# Side-chain changes at a nanobody interface with a winged helix protein

The target was a winged helix DNA-binding domain-containing protein from Actinomycetes: MSLGAAMGRLDDVVHSPVRFTIMAALSTVDDATYQVLKQELGISYALLSKHAAILEDHGYLKAHKSFLVKKPQTVFTLTPRGRKAFTRHVQALDEIRRGL

The starting binder was a 123-residue nanobody (VHH): QVQLQESGGGLVQAGGSLRLSCTTSGFISSLHLISWFRQAPGEEREFVGAILLASDDTDYADSVKGRFTISRDNAKNTFYLQMNSLKTEDTAVYYCAARRGFASTDPKKYHYWGQGTQVTVSS

Structure prediction before any mutation:
Amino acid sequence: MSLGAAMGRLDDVVHSPVRFTIMAALSTVDDATYQVLKQELGISYALLSKHAAILEDHGYLKAHKSFLVKKPQTVFTLTPRGRKAFTRHVQALDEIRRGL
Amino acid sequence: QVQLQESGGGLVQAGGSLRLSCTTSGFISSLHLISWFRQAPGEEREFVGAILLASDDTDYADSVKGRFTISRDNAKNTFYLQMNSLKTEDTAVYYCAARRGFASTDPKKYHYWGQGTQVTVSS
């Protein structure tokens, strides 16, 4: 496969340091709270909220409320579409790397 | 991959106390949750309580609230279930379990389980 073809399979929504890392973290778990993601990424709440909203608007993750710990928690999950998009993007990156 | 091992089970009289330990190995992070479940003979596994690794917040089933307490010792990779004011109804095999995610009371959502330790409460 050519480098140009591999570059064409990169996903601009996934190809952001913050968004890539959000999706990478969520790919390793069933779900995670805002608090856990903020802590693991070491970023501001505002920056996390902005990029999570972009991913939600594109259908790659969704948010829901959970009340298990006696207070509402916003919990994120990757959608099936988001998990596929992340896998495809990582594969394209690997192909570009190997072509070098 | 996470491995869990319970210990500290045994025979105790009603009204007594017992502390169970759950020793963890493998990768555990703030993205994980540790829970205790129990199973009496012929019954399904029942949620007992959970600890969130990001905050140390705990939550418990109504049947054990005020009597059971979950704590952790990060230096030893160990979680404890302190059981006080034990009743004969608390007789069960006790399991620790881990989930990659936020808390759930559904045992089917947990993929890492210990072998279990028997607790028997006699009258």

The target site combined helical residues, including Ala25, Val36 and Glu40, with a loop bearing Val29 and the acidic pair Asp30 and Asp31. Another target loop supplied the hydrophobic Leu68 and Val69, flanked by strand residues Ser66, Gln73 and Val75.

All structures and binding effects described here were computed, not measured. Numbering is sequential along each chain and follows no antibody scheme. Each trial mutated the incumbent, the best binder so far.

## Trial 1: R99S

Serine replaced binder Arg99 in CDR3, whose contacts were unknown because the starting design could not be placed reliably on the target. The model predicted impaired binding. The mutant's placement was also uncertain, leaving no structural explanation.

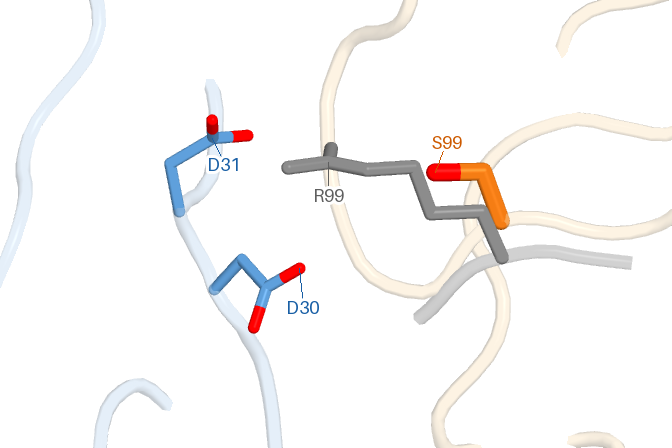
R99S near target Asp30 and Asp31, with the old side chain gray, the new one orange and target residues blue. Here and below, any dashes link polar atoms that lie close in one sampled model; the discussion ignores those that don't recur across predictions.

## Trial 2: R99K

The same arginine became lysine, keeping its positive charge. The predicted effect on binding was unfavorable. No dependable complex emerged, but the result suggested that charge alone could not replace arginine.

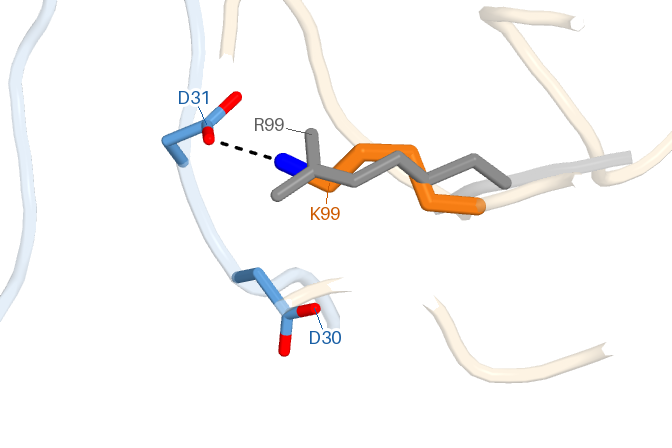
R99K beside target Asp30 and Asp31.

## Trial 3: L52D/A103F

Binder Leu52 in CDR2 became acidic and Ala103 in CDR3 became aromatic; neither had known contacts. The mutant was expected to bind less tightly than the incumbent. Its position remained unresolved, and neither mutation could be singled out.

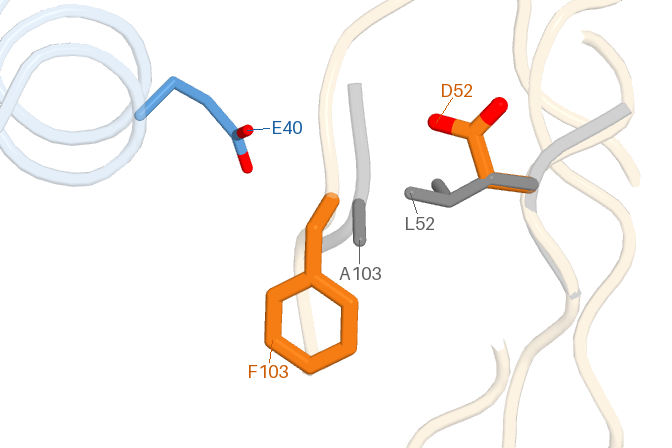
L52D/A103F with target Glu40, the old binder superimposed on the new pose.

## Trial 4: R99H

Histidine, shorter and mostly neutral, replaced binder Arg99. Modelling indicated impaired binding, again without a trustworthy geometry to explain it. The starting design remained the incumbent.

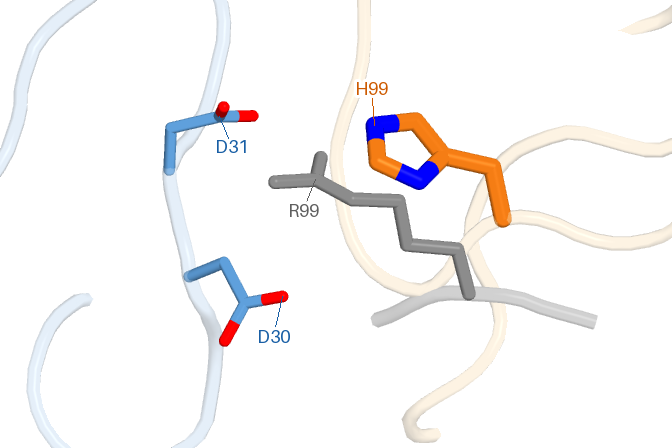
R99H beside target Asp30 and Asp31.

## Trial 5: L31F

Binder Leu31 in CDR1, its contacts undefined, became phenylalanine. The computed effect on binding was favorable, and L31F was carried forward. The binder now adopted a definite orientation, with Phe31 against target Val29, Ala32, Val36 and Glu40. The broad ring probably covered this largely nonpolar patch better than leucine could.

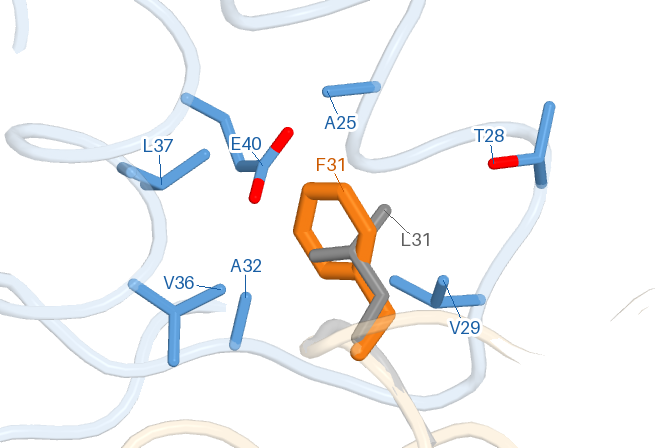
L31F among target Ala25, Val29, Ala32, Val36 and Glu40.

## Trial 6: F31L/R99I

Leucine returned in place of that ring, and isoleucine replaced binder Arg99, which formed salt bridges with target Asp30 and Asp31. The mutant was expected to bind far less tightly than the incumbent. It could no longer be positioned reliably, plausibly because aromatic packing and charge pairing were removed together.

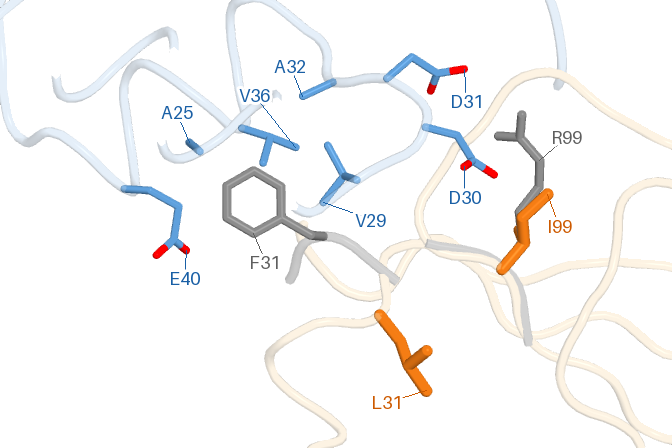
F31L/R99I overlaid on the earlier design's pose, with target Val29, Asp30, Asp31 and Val36.

## Trial 7: R99N/H111I

These mutations replaced the binder's salt-bridging Arg99 and its CDR3 companion His111, which hydrogen-bonded to target Asp30. The model predicted greatly impaired binding and gave no convincing arrangement. Neither replacement offered a positive charge, so the acidic loop was probably left poorly complemented.

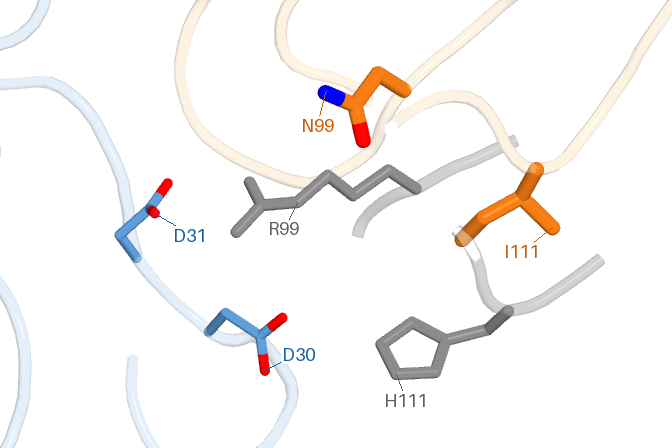
R99N/H111I near target Asp30 and Asp31.

## Trial 8: L33T

Binder Leu33 in CDR1, which made no consistent target contact, became the smaller, polar threonine. The predicted effect on binding was strongly favorable, and L33T joined L31F in the incumbent. Thr33 made no consistent contact either, so direct interactions did not explain the gain. An influence on the shape of the binding loops was one possibility.

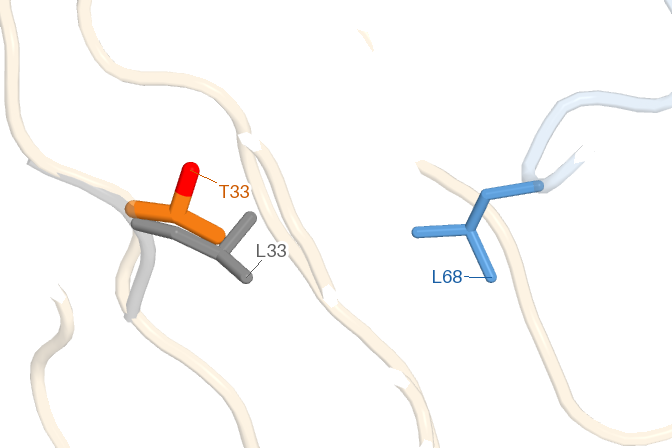
L33T shown with target Leu68.

## Trial 9: F31V/S55Y

Valine replaced binder Phe31, whose contacts now included target Ala25, and tyrosine replaced CDR2 Ser55, which grazed target Gln35. The mutant was expected to bind much more weakly than the incumbent. Tyr55 rested against target Gln35 and hydrogen-bonded to Gln39, but Val31 reached only target Val29. The lost ring packing probably outweighed the added contacts.

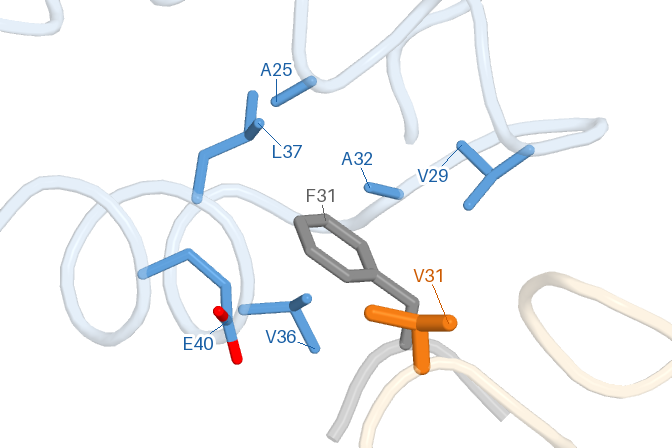
F31V among target Ala25, Val29, Ala32, Val36 and Glu40.

## Trial 10: F102E

Glutamate replaced binder Phe102, whose ring extended from CDR3 across target Thr33, Ser66, Leu68, Gln73 and Val75. Modelling indicated severely impaired binding. The backbone hydrogen bond to target Asp31 survived, but all that packing vanished. A carboxylate, costly to remove from water, was presumably a poor substitute for a flat nonpolar surface.

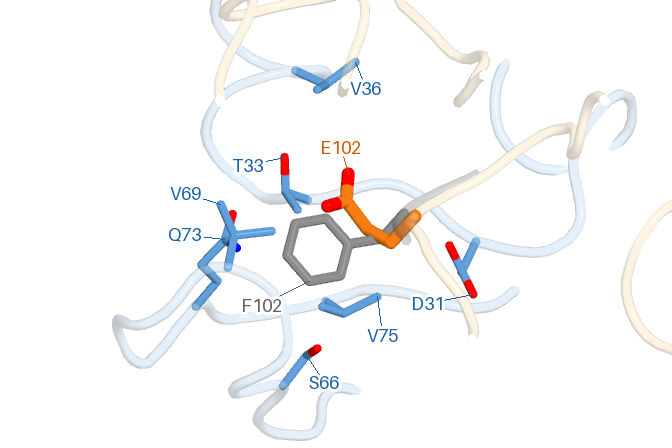
F102E with target Asp31, Thr33, Ser66, Gln73 and Val75.

## Trial 11: R99I

Isoleucine replaced binder Arg99, the partner of target Asp30 and Asp31, this time as a single mutation. The computed effect on binding was strongly unfavorable. Ile99 only brushed target Asp30, and both salt bridges disappeared. Together with the earlier substitutions, this suggested a need for arginine's reach and its charged, hydrogen-bonding guanidinium group.

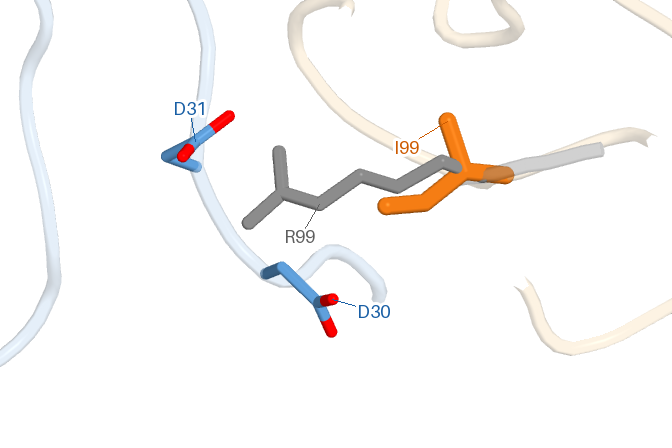
R99I beside target Asp30 and Asp31.

## Trial 12: R99N/F102L

Asparagine replaced binder Arg99 at the acidic pair, and leucine replaced Phe102 against the target's strands. The mutant was expected to bind far less tightly than the incumbent. Its orientation was uncertain. Lost charge and a smaller packing surface could both have contributed.

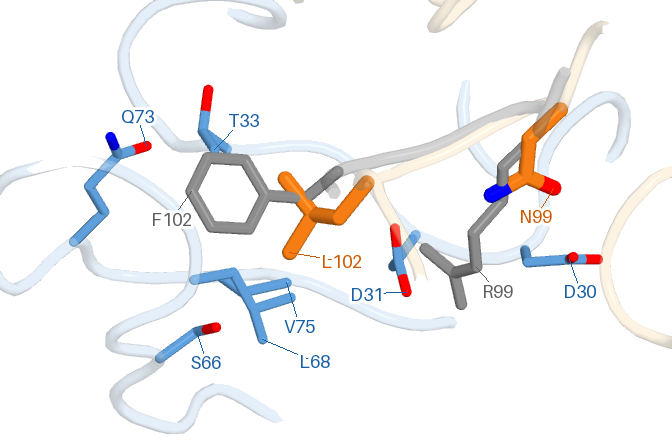
R99N/F102L with target Asp30, Asp31, Thr33, Leu68 and Val75.

## Trial 13: F31L/R100S

Leucine replaced binder Phe31 on the nonpolar patch. Serine replaced CDR3 Arg100, which lay against target Val29 and hydrogen-bonded to the backbones of Thr28 and Asp30. The model predicted greatly impaired binding.

Leu31 held no lasting contact, while Ser100 lost only the bond to target Thr28. Binder Ser30 also lost a hydrogen bond to target Glu40. New contacts from binder His32 to target Val29 and Asp31 apparently did not compensate.

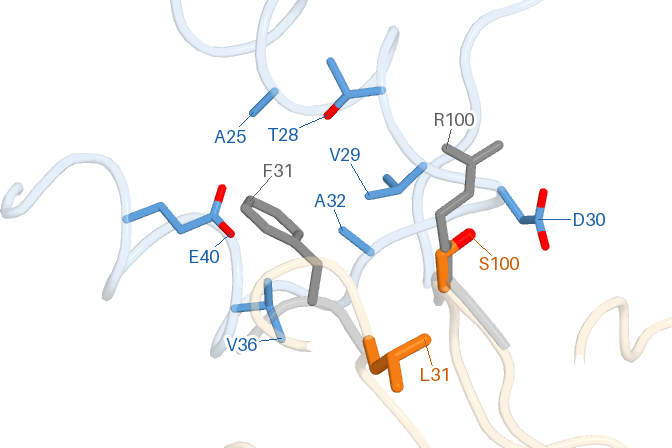
F31L/R100S with target Thr28, Val29, Asp30, Val36 and Glu40.

## Trial 14: S104N

Binder Ser104 in CDR3, which skimmed target Leu68, became asparagine. The predicted effect on binding was roughly neutral, and the incumbent stayed. Asn104 made the same marginal contact, consistent with a position at the interface rim.

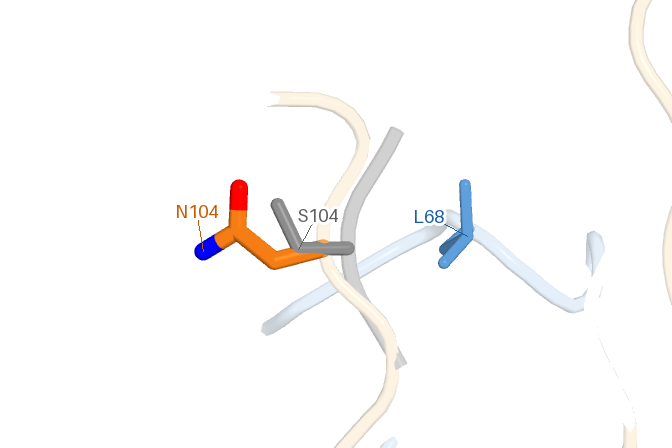
S104N near target Leu68.

## Trial 15: S30A/H32Y

In CDR1, alanine replaced Ser30, which hydrogen-bonded to target Glu40, and tyrosine replaced His32, which had no regular target partner. The mutant was expected to bind more tightly and became the incumbent.

Ala30 packed against target Glu40, and Tyr32 lightly touched target Val29. Binder Phe31 and Ala54 also gained contacts with target Leu37 and Val36, respectively. Closer seating against the helix may have explained the gain, although neither mutation was tested alone.

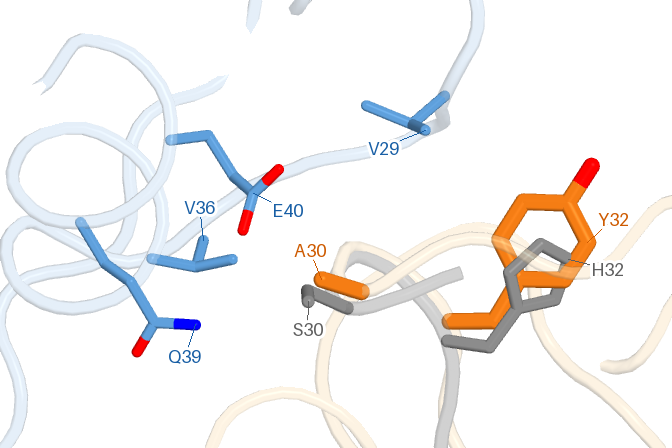
S30A/H32Y with target Val29, Val36, Gln39 and Glu40.

## Trial 16: T105N

Binder Thr105 in CDR3, in glancing contact with target Leu68, became asparagine. Modelling indicated essentially unaltered binding, and the mutation was not kept. Asn105 remained peripheral. Binder Phe102 lost its contact with target Leu68, apparently at little cost.

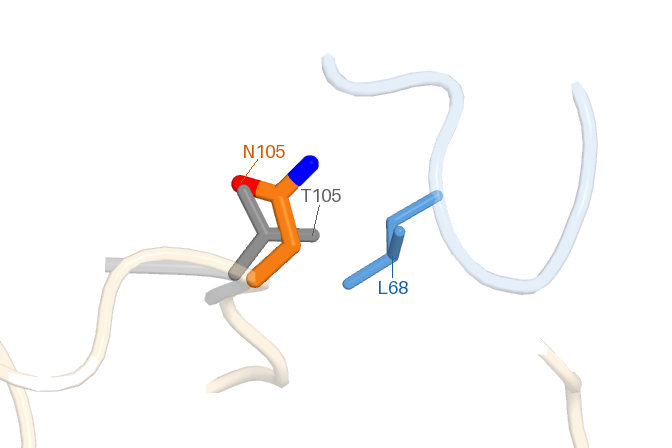
T105N near target Leu68.

## Trial 17: Y32R/S55D

Charged residues replaced binder Tyr32 and Ser55, which grazed target Val29 and Gln35, respectively. The computed effect on binding was strongly unfavorable.

Arg32 formed a salt bridge with target Glu40, while Asp55 found no stable partner. Binder Asp59 and Arg100 gained contacts, but Ala30 parted from target Glu40, and Phe31 from target Ala25 and Val29. Disturbed CDR1 packing probably cost more than the new interactions supplied.

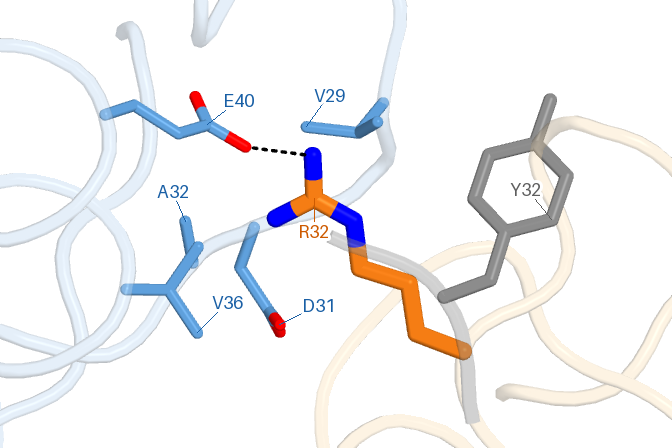
Y32R with target Val29, Val36 and Glu40.

## Trial 18: R100Y

Tyrosine replaced binder Arg100, which touched target Val29 and shared a backbone-to-backbone hydrogen bond with target Asp30. The mutant was expected to bind much more weakly than the incumbent. Tyr100 kept both interactions and added packing against target Thr28, so the contacts did not explain the result. Losing positive charge near the acidic loop may have mattered.

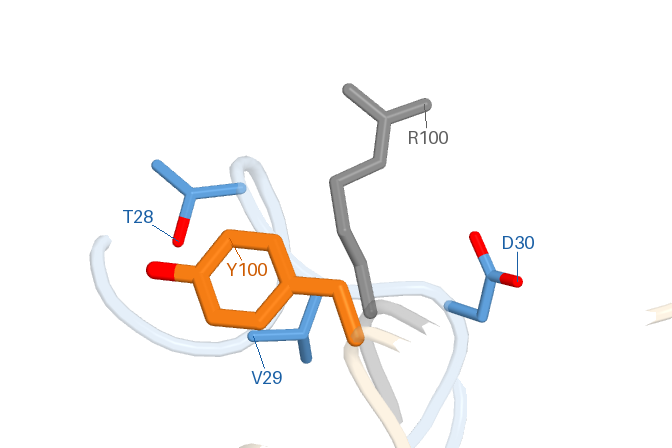
R100Y with target Thr28, Val29 and Asp30.

## The resulting design and the target's preferences

The best design carried S30A/L31F/H32Y/L33T and ranked far above the start, with a confidently predicted interface: QVQLQESGGGLVQAGGSLRLSCTTSGFISAFYTISWFRQAPGEEREFVGAILLASDDTDYADSVKGRFTISRDNAKNTFYLQMNSLKTEDTAVYYCAARRGFASTDPKKYHYWGQGTQVTVSS

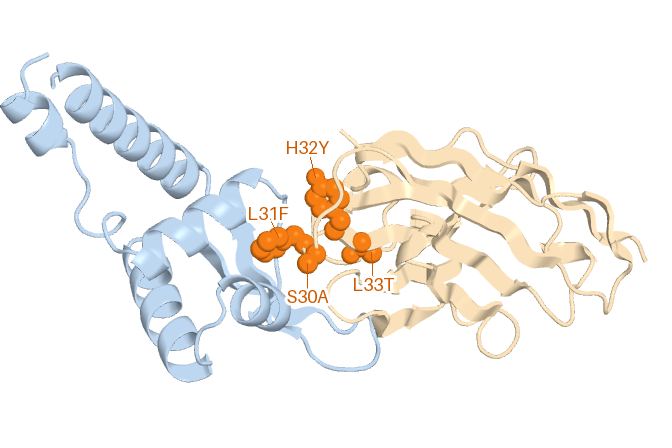
The final complex, with the target pale blue, the binder pale orange and side chains differing from the start as orange spheres.

The predictions favored two aromatic anchors and a well-matched charge. Binder Phe31 covered the target patch around Val29 and Val36, while Phe102 lay across target Thr33 and the strand and loop surface around Val69. Binder Arg99 paired with target Asp30 and Asp31, assisted by a hydrogen bond from binder His111.

Around this core, the preferred binder had threonine at 33, arginine at 100, and Ala30 together with Tyr32. In CDR2, Leu52, Asp57 and Asp59 packed against target Val69, and Ala54 met target Val36 and Gln39. Binder positions 104 and 105 each tolerated asparagine.

The predictions argued against smaller aliphatic residues at binder position 31, an acidic residue at 102, and every tested replacement of Arg99, even lysine. They also disfavored variants that added hydrogen bonds or salt bridges while giving up aromatic packing.